The target is a helix-turn-helix protein from Clostridiaceae, or possibly one domain of it: MVLVANTNEFNKLKKELGLNYSQLAQKIGVSRTQLWRVLNQQCVPGEQFITGFKIAFPNCEFEKFFLLQTLQQSDTQSTA

The starting binder is a nanobody (VHH), numbered sequentially along its chain: EVQLVESGGGLVQPGRSLTLSCAASGFTFDISIMTWYRQAPGKQRELVAFITDDDADYADSVKGRFTISRDNAKNSIYLQMNSLRPEDTALYYCAAQVLRSTSPPRILKYWGQGTQVTVSS

A model of the two together, with the target as the first chain:
Amino acid sequence: MVLVANTNEFNKLKKELGLNYSQLAQKIGVSRTQLWRVLNQQCVPGEQFITGFKIAFPNCEFEKFFLLQTLQQSDTQSTA
Amino acid sequence: EVQLVESGGGLVQPGRSLTLSCAASGFTFDISIMTWYRQAPGKQRELVAFITDDDADYADSVKGRFTISRDNAKNSIYLQMNSLRPEDTALYYCAAQVLRSTSPPRILKYWGQGTQVTVSS
Repeated sequence: MVLVANTNEFNKLKKELGLNYSQLAQKIGVSRTQLWRVLNQQCVPGEQFITGFKIAFPNCEFEKFFLLQTLQQSDTQSTA
Repeated sequence: EVQLVESGGGLVQPGRSLTLSCAASGFTFDISIMTWYRQAPGKQRELVAFITDDDADYADSVKGRFTISRDNAKNSIYLQMNSLRPEDTALYYCAAQVLRSTSPPRILKYWGQGTQVTVSS
């Protein structure tokens, strides 16, 4: 099982704070490219990402932003 | 059944423009995160652009040349590609992130078949 970013919750947070993606990445302590990859399910969020999130947003509920799930291909993986 | 169908690819000369479309069905579209990817022969698939309900972002290589947009009434996203270069030649894929209200909840990613864009002099 792995952690998967709940991209909708990250986008809500970014909007509430009036940030762009570069500024959100800066607050978490990762590059914009790393944030992009995590939010688009291209990589699992690493310890730098998770620790940076917890430090930057200590009052956010972790389980709303990070879902624990099995790594699964989409239901249409043969078309991807 | 989730379906994503890309269209609008073709052969174009460098410097020209092309608009790709992706028609979606089988999920709640207006809250989904939609992404364009591309894959050139012998290379890994790369992110091009993604769009949320009210914001978008782009890979550095296409920023200022490509624009992603969405039309929730038509369950579609678009990629306007201007100032095309030979290095933009690739199979372009539409993808969707869909949150499933299972127990526990899951995020699934779905892919289209792709539409070919070829930019050659």

The site is largely helical. Target residues K14, K15 and R32 offer positive charges near the aromatic Y21 and W36, and the binder's CDR2 loop lies across this patch. A polar region around target T7, N40 and Q41 meets CDR1, CDR3 and part of the framework, while CDR3 also reaches target strand residues L67 and Q69.

All structures and outcomes here are computed predictions, and real binding may differ. Each trial mutates the current lead, which at first is the starting design.

Trial 1. Does D55R + D57T sacrifice binding strength?

Prediction: Yes, a great deal of it. Binder D55 forms a salt bridge with target K14. Binder D57 forms another with target R32, rests against Y21 and W36, and hydrogen bonds to W36. The variant has no reliable modelled pose. Removing two acids and adding an arginine probably clashes with the charge of this basic patch, though neither mutation is tested alone.

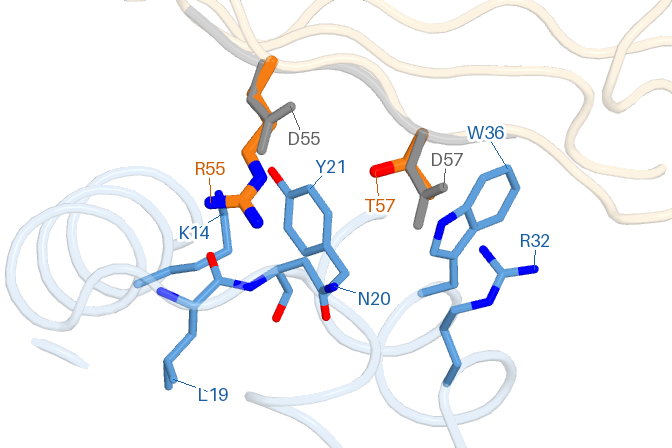
D55R + D57T laid onto the earlier pose near target K14, Y21, R32 and W36, with old side chains gray, new ones orange and target residues blue. Dashes in these pictures mark polar contacts in a single prediction; some don't hold up in repeat predictions, and the text doesn't count them.

Trial 2. Should the D54L + D55T + Q97Y variant bind worse than the current lead?

Prediction: Yes, far worse. The two binder aspartates pair with target K15 and K14, and binder Q97 hydrogen bonds to target T7, Q41 and the backbone of L39. Leucine and threonine cannot form salt bridges, and tyrosine is much bulkier than glutamine. The variant cannot be placed with confidence, and any of these mutations may be responsible.

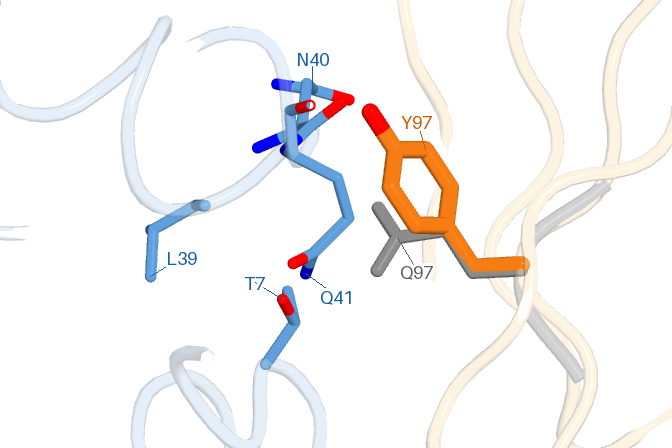
Q97Y laid onto the earlier pose, beside target T7, L39, N40 and Q41.

Trial 3. Could K109R give the binder a tighter hold on the target?

Prediction: No, the hold stays similar. In CDR3, K109 hydrogen bonds to the backbone of target N40. Arginine bonds to the backbone of target Q41 instead and lies against Q41 and D75. One long, positive hydrogen bond donor seems able to stand in for the other. The lead keeps its lysine.

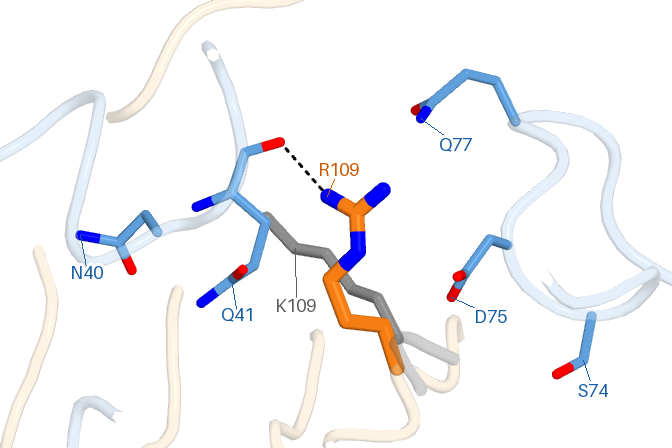
K109R with target N40, Q41 and D75.

Trial 4. What is the verdict on K109D?

Prediction: Strongly detrimental. Aspartate is short and cannot donate the hydrogen bond that lysine gives to the target's N40 backbone, and no dependable pose emerges. Since arginine is tolerated, the position probably suits a long, positive donor, whereas an acid may be repelled by backbone oxygens.

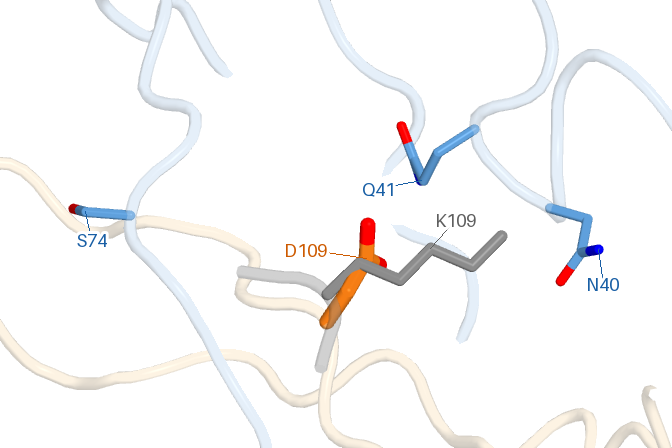
K109D with target N40, Q41 and S74.

Trial 5. Does L108T sacrifice binding strength?

Prediction: No, strength is preserved. L108 in CDR3 only grazes target Q72 and D75, while threonine settles against Q72. Hydrogen bonds also appear from binder Q97 to target N40 and from the binder's K109 backbone to target Q72. These additions bring no clear advantage, so the starting design remains the lead.

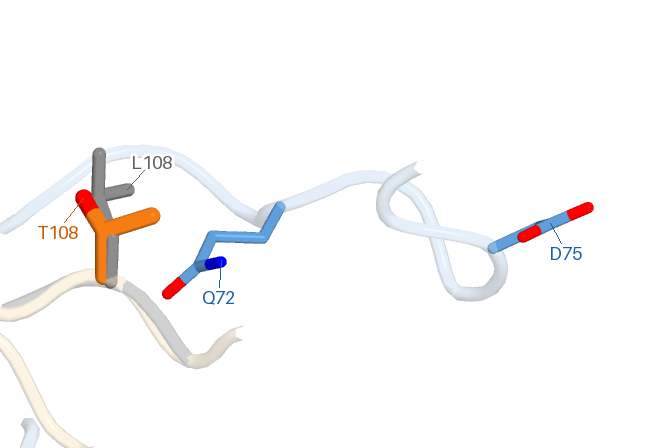
L108T with target Q72 and D75.

Trial 6. Is S32I + D53E expected to bind worse than the current lead?

Prediction: No, it should bind better. S32 in CDR1 has no lasting target contact, but isoleucine reaches target T7 and N8. Position 53 in CDR2 makes no steady contact with either acid. Elsewhere, binder D55, L99 and P105 gain contact with target Y21, N8 and L67 respectively, while binder I33, T52 and I107 lose contact with T7, N11 and L67. The added nonpolar surface at 32 is a plausible cause, but it is not isolated. Both mutations are carried forward.

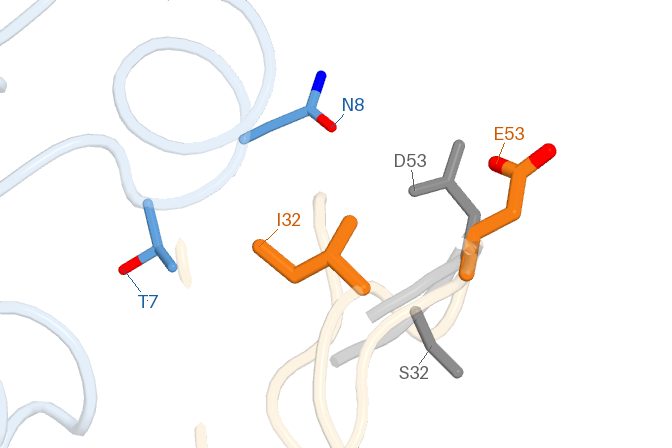
S32I + D53E with target T7 and N8.

Trial 7. Could I32Y + D55S tighten the binder's hold?

Prediction: No, the hold is much looser. Binder I32 sits against target T7 and N8, and binder D55 pairs with target K14 while touching Y21. The variant's placement is uncertain. Serine gives up the charge, and tyrosine may be too large for the space isoleucine fills.

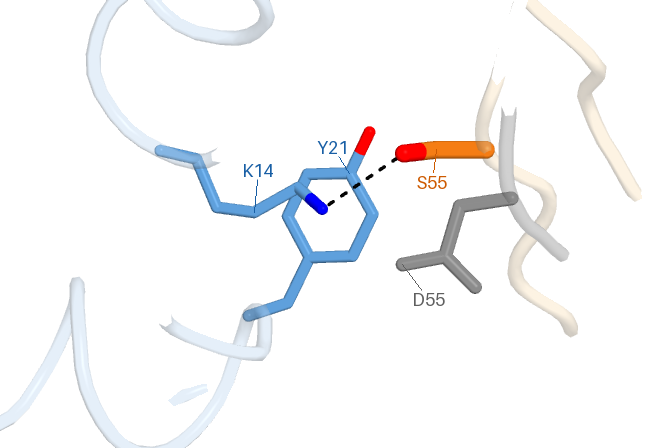
D55S with target K14 and Y21.

Trial 8. What is the verdict on L99N + K109H?

Prediction: Detrimental. In CDR3, L99 leans on target N8, a contact that asparagine does not maintain. Histidine at 109 touches target Q41 and keeps the lead's main-chain bond to Q72, but loses the bond to the N40 backbone. Binder A59 and R106 also part from target W36 and Q69. Gains between binder Y37 and target Q42, and between binder I107 and target L67, apparently do not compensate.

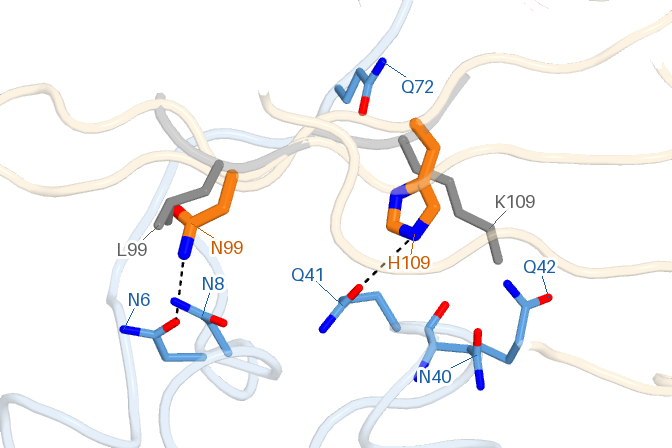
L99N + K109H with target N8, N40, Q41 and Q72.

Trial 9. Does Q97Y + K109S cost binding strength?

Prediction: Yes, the cost is large. In the lead, these two CDR3 side chains bond to adjacent parts of the target backbone, Q97 at L39 and K109 at N40. No convincing pose is found for the variant. Tyrosine may crowd this region and serine may fall short of it, but their effects cannot be separated.

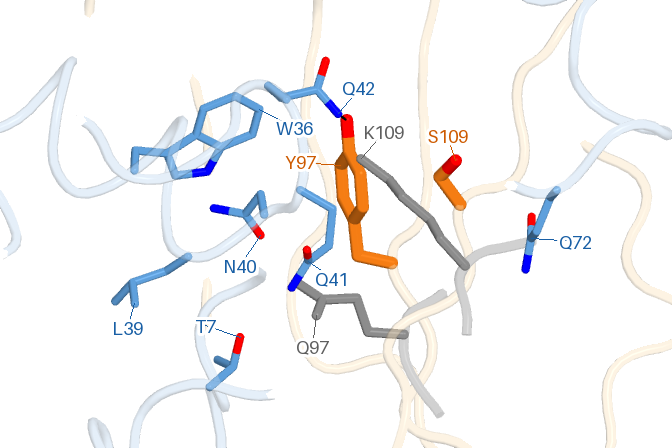
Q97Y + K109S with target T7, L39, N40, Q41 and Q72.

Trial 10. Should the D57A variant bind worse than the current lead?

Prediction: Yes, worse. Alanine at this CDR2 position still touches target W36, but loses the salt bridge to R32, the hydrogen bond to W36 and the contact with Y21. Its binder neighbours also slip: Y58 loses its backbone bond to target R32, and A59 leaves W36. This single mutation suggests that the carboxylate both engages the target and steadies the adjoining stretch of binder.

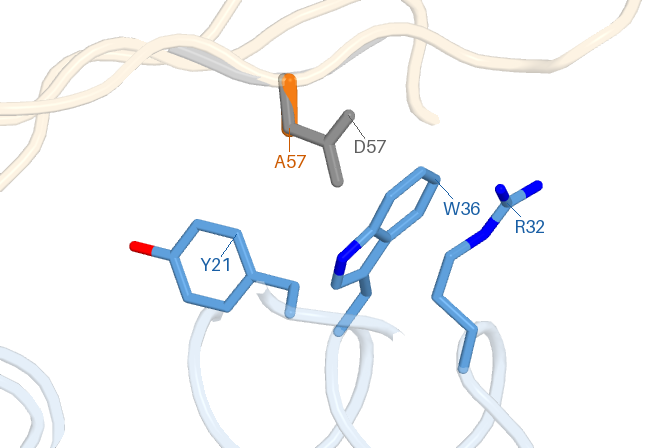
D57A with target Y21, R32 and W36.

Trial 11. Could F50D + D57N + Q97H give a firmer grip on the target?

Prediction: No, a far weaker one. F50 in CDR2 lies against the target's Y21 and W36 rings, where a charged aspartate is probably a poor substitute. Asparagine at 57 removes the charge facing target R32, and histidine at 97 may not reproduce glutamine's hydrogen bonds. With three mutations and no trustworthy pose, the cause stays open.

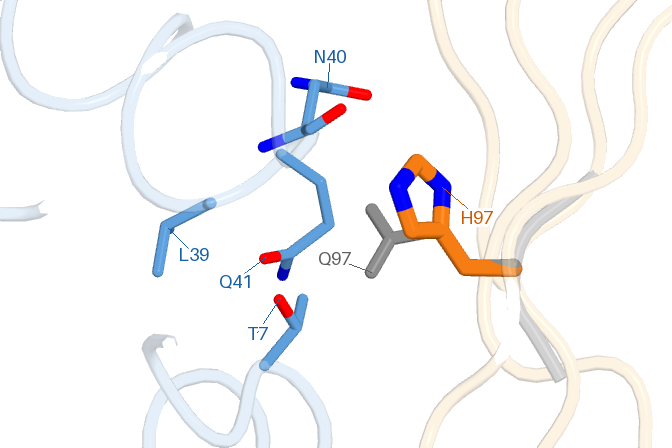
Q97H laid onto the earlier pose, beside target T7, L39, N40 and Q41.

Trial 12. What is the verdict on Q97D?

Prediction: Severely detrimental. The neutral amide of binder Q97 can both donate and accept hydrogen bonds among target T7, Q41 and the L39 backbone. Aspartate only accepts, and the variant has no well-defined position on the target. A likely reason is the cost of burying a negative charge among uncharged polar groups.

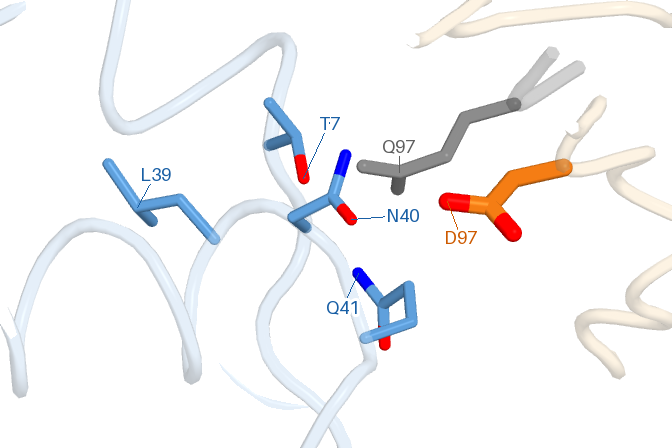
Q97D with target T7, L39, N40 and Q41.

Trial 13. Does Q97T sacrifice binding strength?

Prediction: No, strength is about the same. Threonine keeps the hydrogen bond and packing with target Q41, although the bonds to T7 and L39 go. Binder I107 and W111 pick up target N6 and Q77, while binder R106 leaves Q69. Glutamine's full network therefore seems dispensable, and aspartate's problem looks more like charge than shortness. The lead keeps Q97.

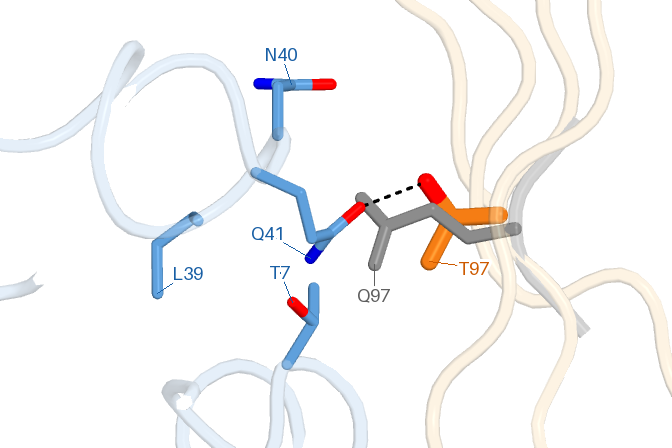
Q97T with target T7, L39, N40 and Q41.

Trial 14. Would F50V + D55Y + D57W be expected to bind worse than the current lead?

Prediction: Yes, much worse. These CDR2 mutations remove the ring that meets target Y21 and W36, along with the acids that pair with K14 and R32. The modelled pose is too uncertain to show new contacts. In this combination, large aromatics apparently cannot make up for the lost charge pairing and fit.

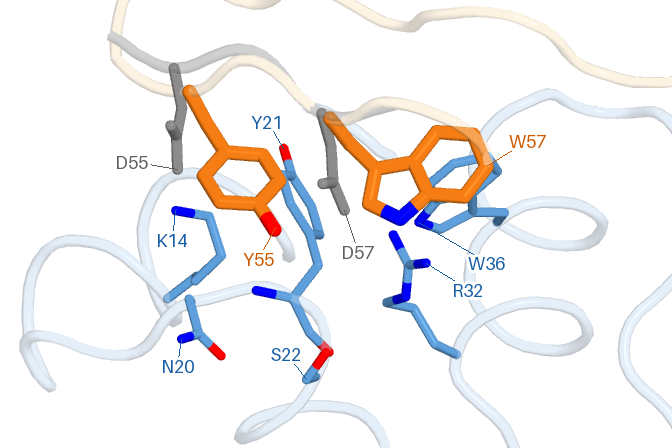
D55Y + D57W laid onto the earlier pose, beside target K14, Y21, R32 and W36.

Trial 15. Could I32H + K109R give the binder a tighter hold?

Prediction: No, a looser hold. Histidine at 32 loses isoleucine's contact with target T7 and N8. Arginine at 109 keeps the bonds to target N40 and Q72 and adds one to the Q41 backbone. Binder I33 and I107 regain target T7 and L67, but binder R106 lets go of Q69 and T70. Because K109R alone is neutral in the starting design, I32H is the likelier cause, although that comparison uses a different lead.

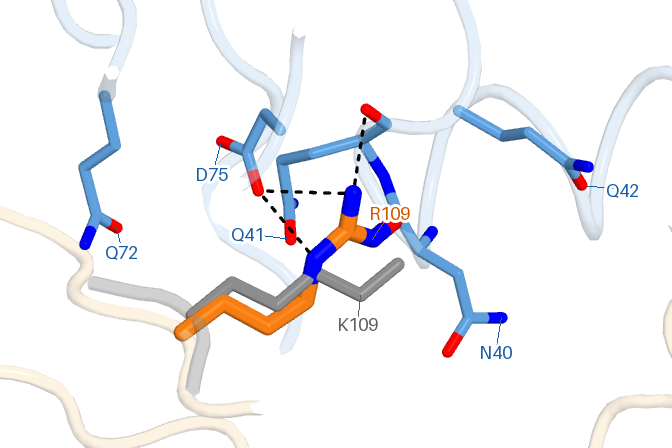
K109R with target N40, Q41, Q72 and D75.

Trial 16. What is the verdict on I33M?

Prediction: Beneficial. In the current lead, I33 of CDR1 merely brushes target N40. Methionine reaches target T7, which binder I32 also touches. Its longer, unbranched chain probably fits this surface better, even though binder R106 loses its contact with target Q69 and a hydrogen bond to T70. I33M joins the lead.

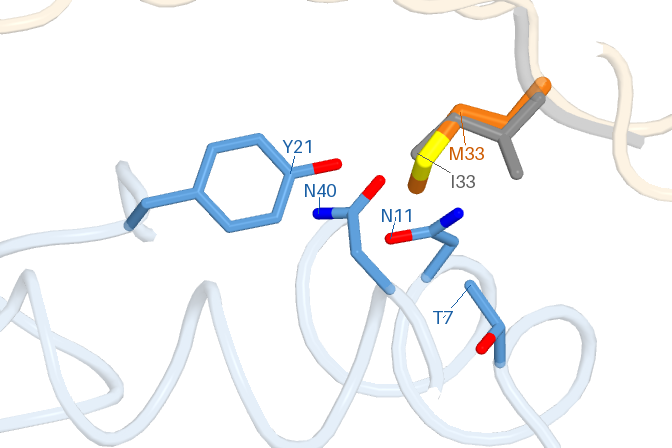
I33M with target T7, N11, Y21 and N40.

Trial 17. Does Y58I + S101T + T102S give up binding strength?

Prediction: No, strength improves. Position 58 in CDR2 bonds to target R32 through its backbone, which isoleucine does just as tyrosine does. Positions 101 and 102 in CDR3 have no persistent target contact before or after. The contacts do not explain the gain, and all three mutations are carried forward together.

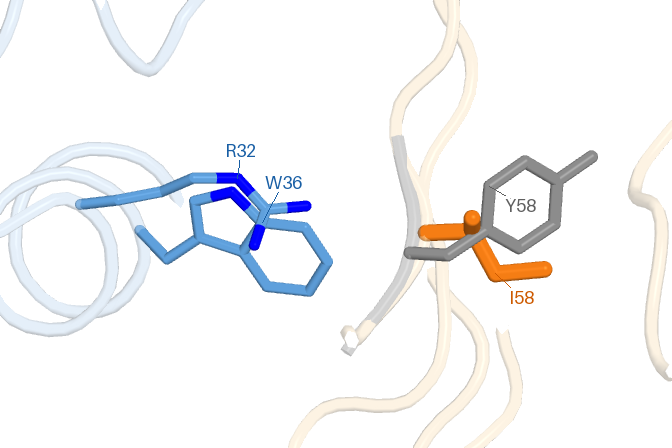
Y58I with target R32 and W36.

Trial 18. Should the T35L + Y110Q variant bind worse than the current lead?

Prediction: Yes, far worse. T35 in CDR1 hydrogen bonds to target N40, whereas leucine can only press against it. In the binder framework, Y37 loses its bond to the target's N40 backbone, R45 its backbone bond to Q42, and L47 its contact with R37, although binder Q97 gains a bond to N40. Position 110 in CDR3 has no steady contact either way. A larger nonpolar group at 35 may disturb this polar network, but an indirect effect of Y110Q cannot be excluded.

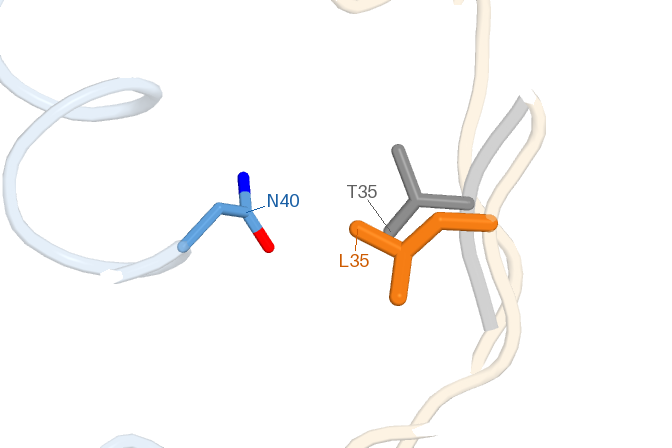
T35L with target N40.

The best design overall comes from trial 17. It carries S32I + I33M + D53E + Y58I + S101T + T102S and is predicted to bind far better than the start: EVQLVESGGGLVQPGRSLTLSCAASGFTFDIIMMTWYRQAPGKQRELVAFITEDDADIADSVKGRFTISRDNAKNSIYLQMNSLRPEDTALYYCAAQVLRTSSPPRILKYWGQGTQVTVSS

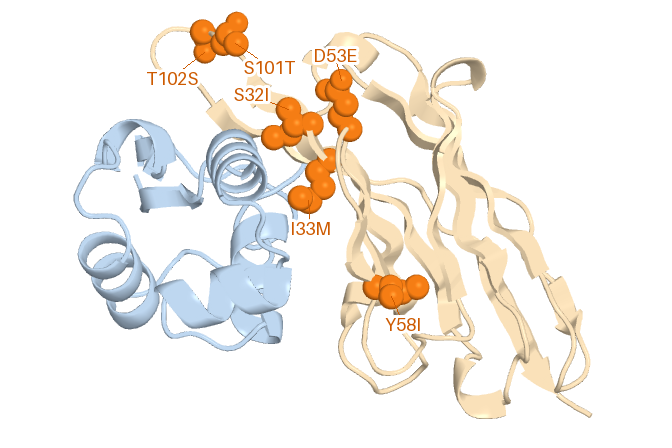
The whole final complex, with the target pale blue, the binder pale orange and the side chains that differ from the start as orange spheres.

Against this target, the predictions favor an acidic binder face, with D54, D55, D57 and D60 opposite target K15, K14 and R32, and with F50 against target Y21 and W36. The evidence is most direct for D57. Mutations at 50, 54 and 55 fare badly but appear only in combinations, and D60 is untested.

Around target N40 and Q41, the predictions favor hydrogen bonding side chains on the binder: neutral glutamine or threonine at 97, lysine or arginine at 109, and probably a small polar threonine at 35 alongside Y37. Near target T7 and N8 they favor nonpolar packing, from methionine at 33 and probably isoleucine at 32. Binder E53, I58, T101 and S102 accompany predicted gains, but their individual roles are unresolved.

The clearest things to avoid are an acid at binder position 97 or 109 and loss of the carboxylate at 57. Every variant with a ring at 32 or 97 is also predicted to bind worse, though always in company with other mutations.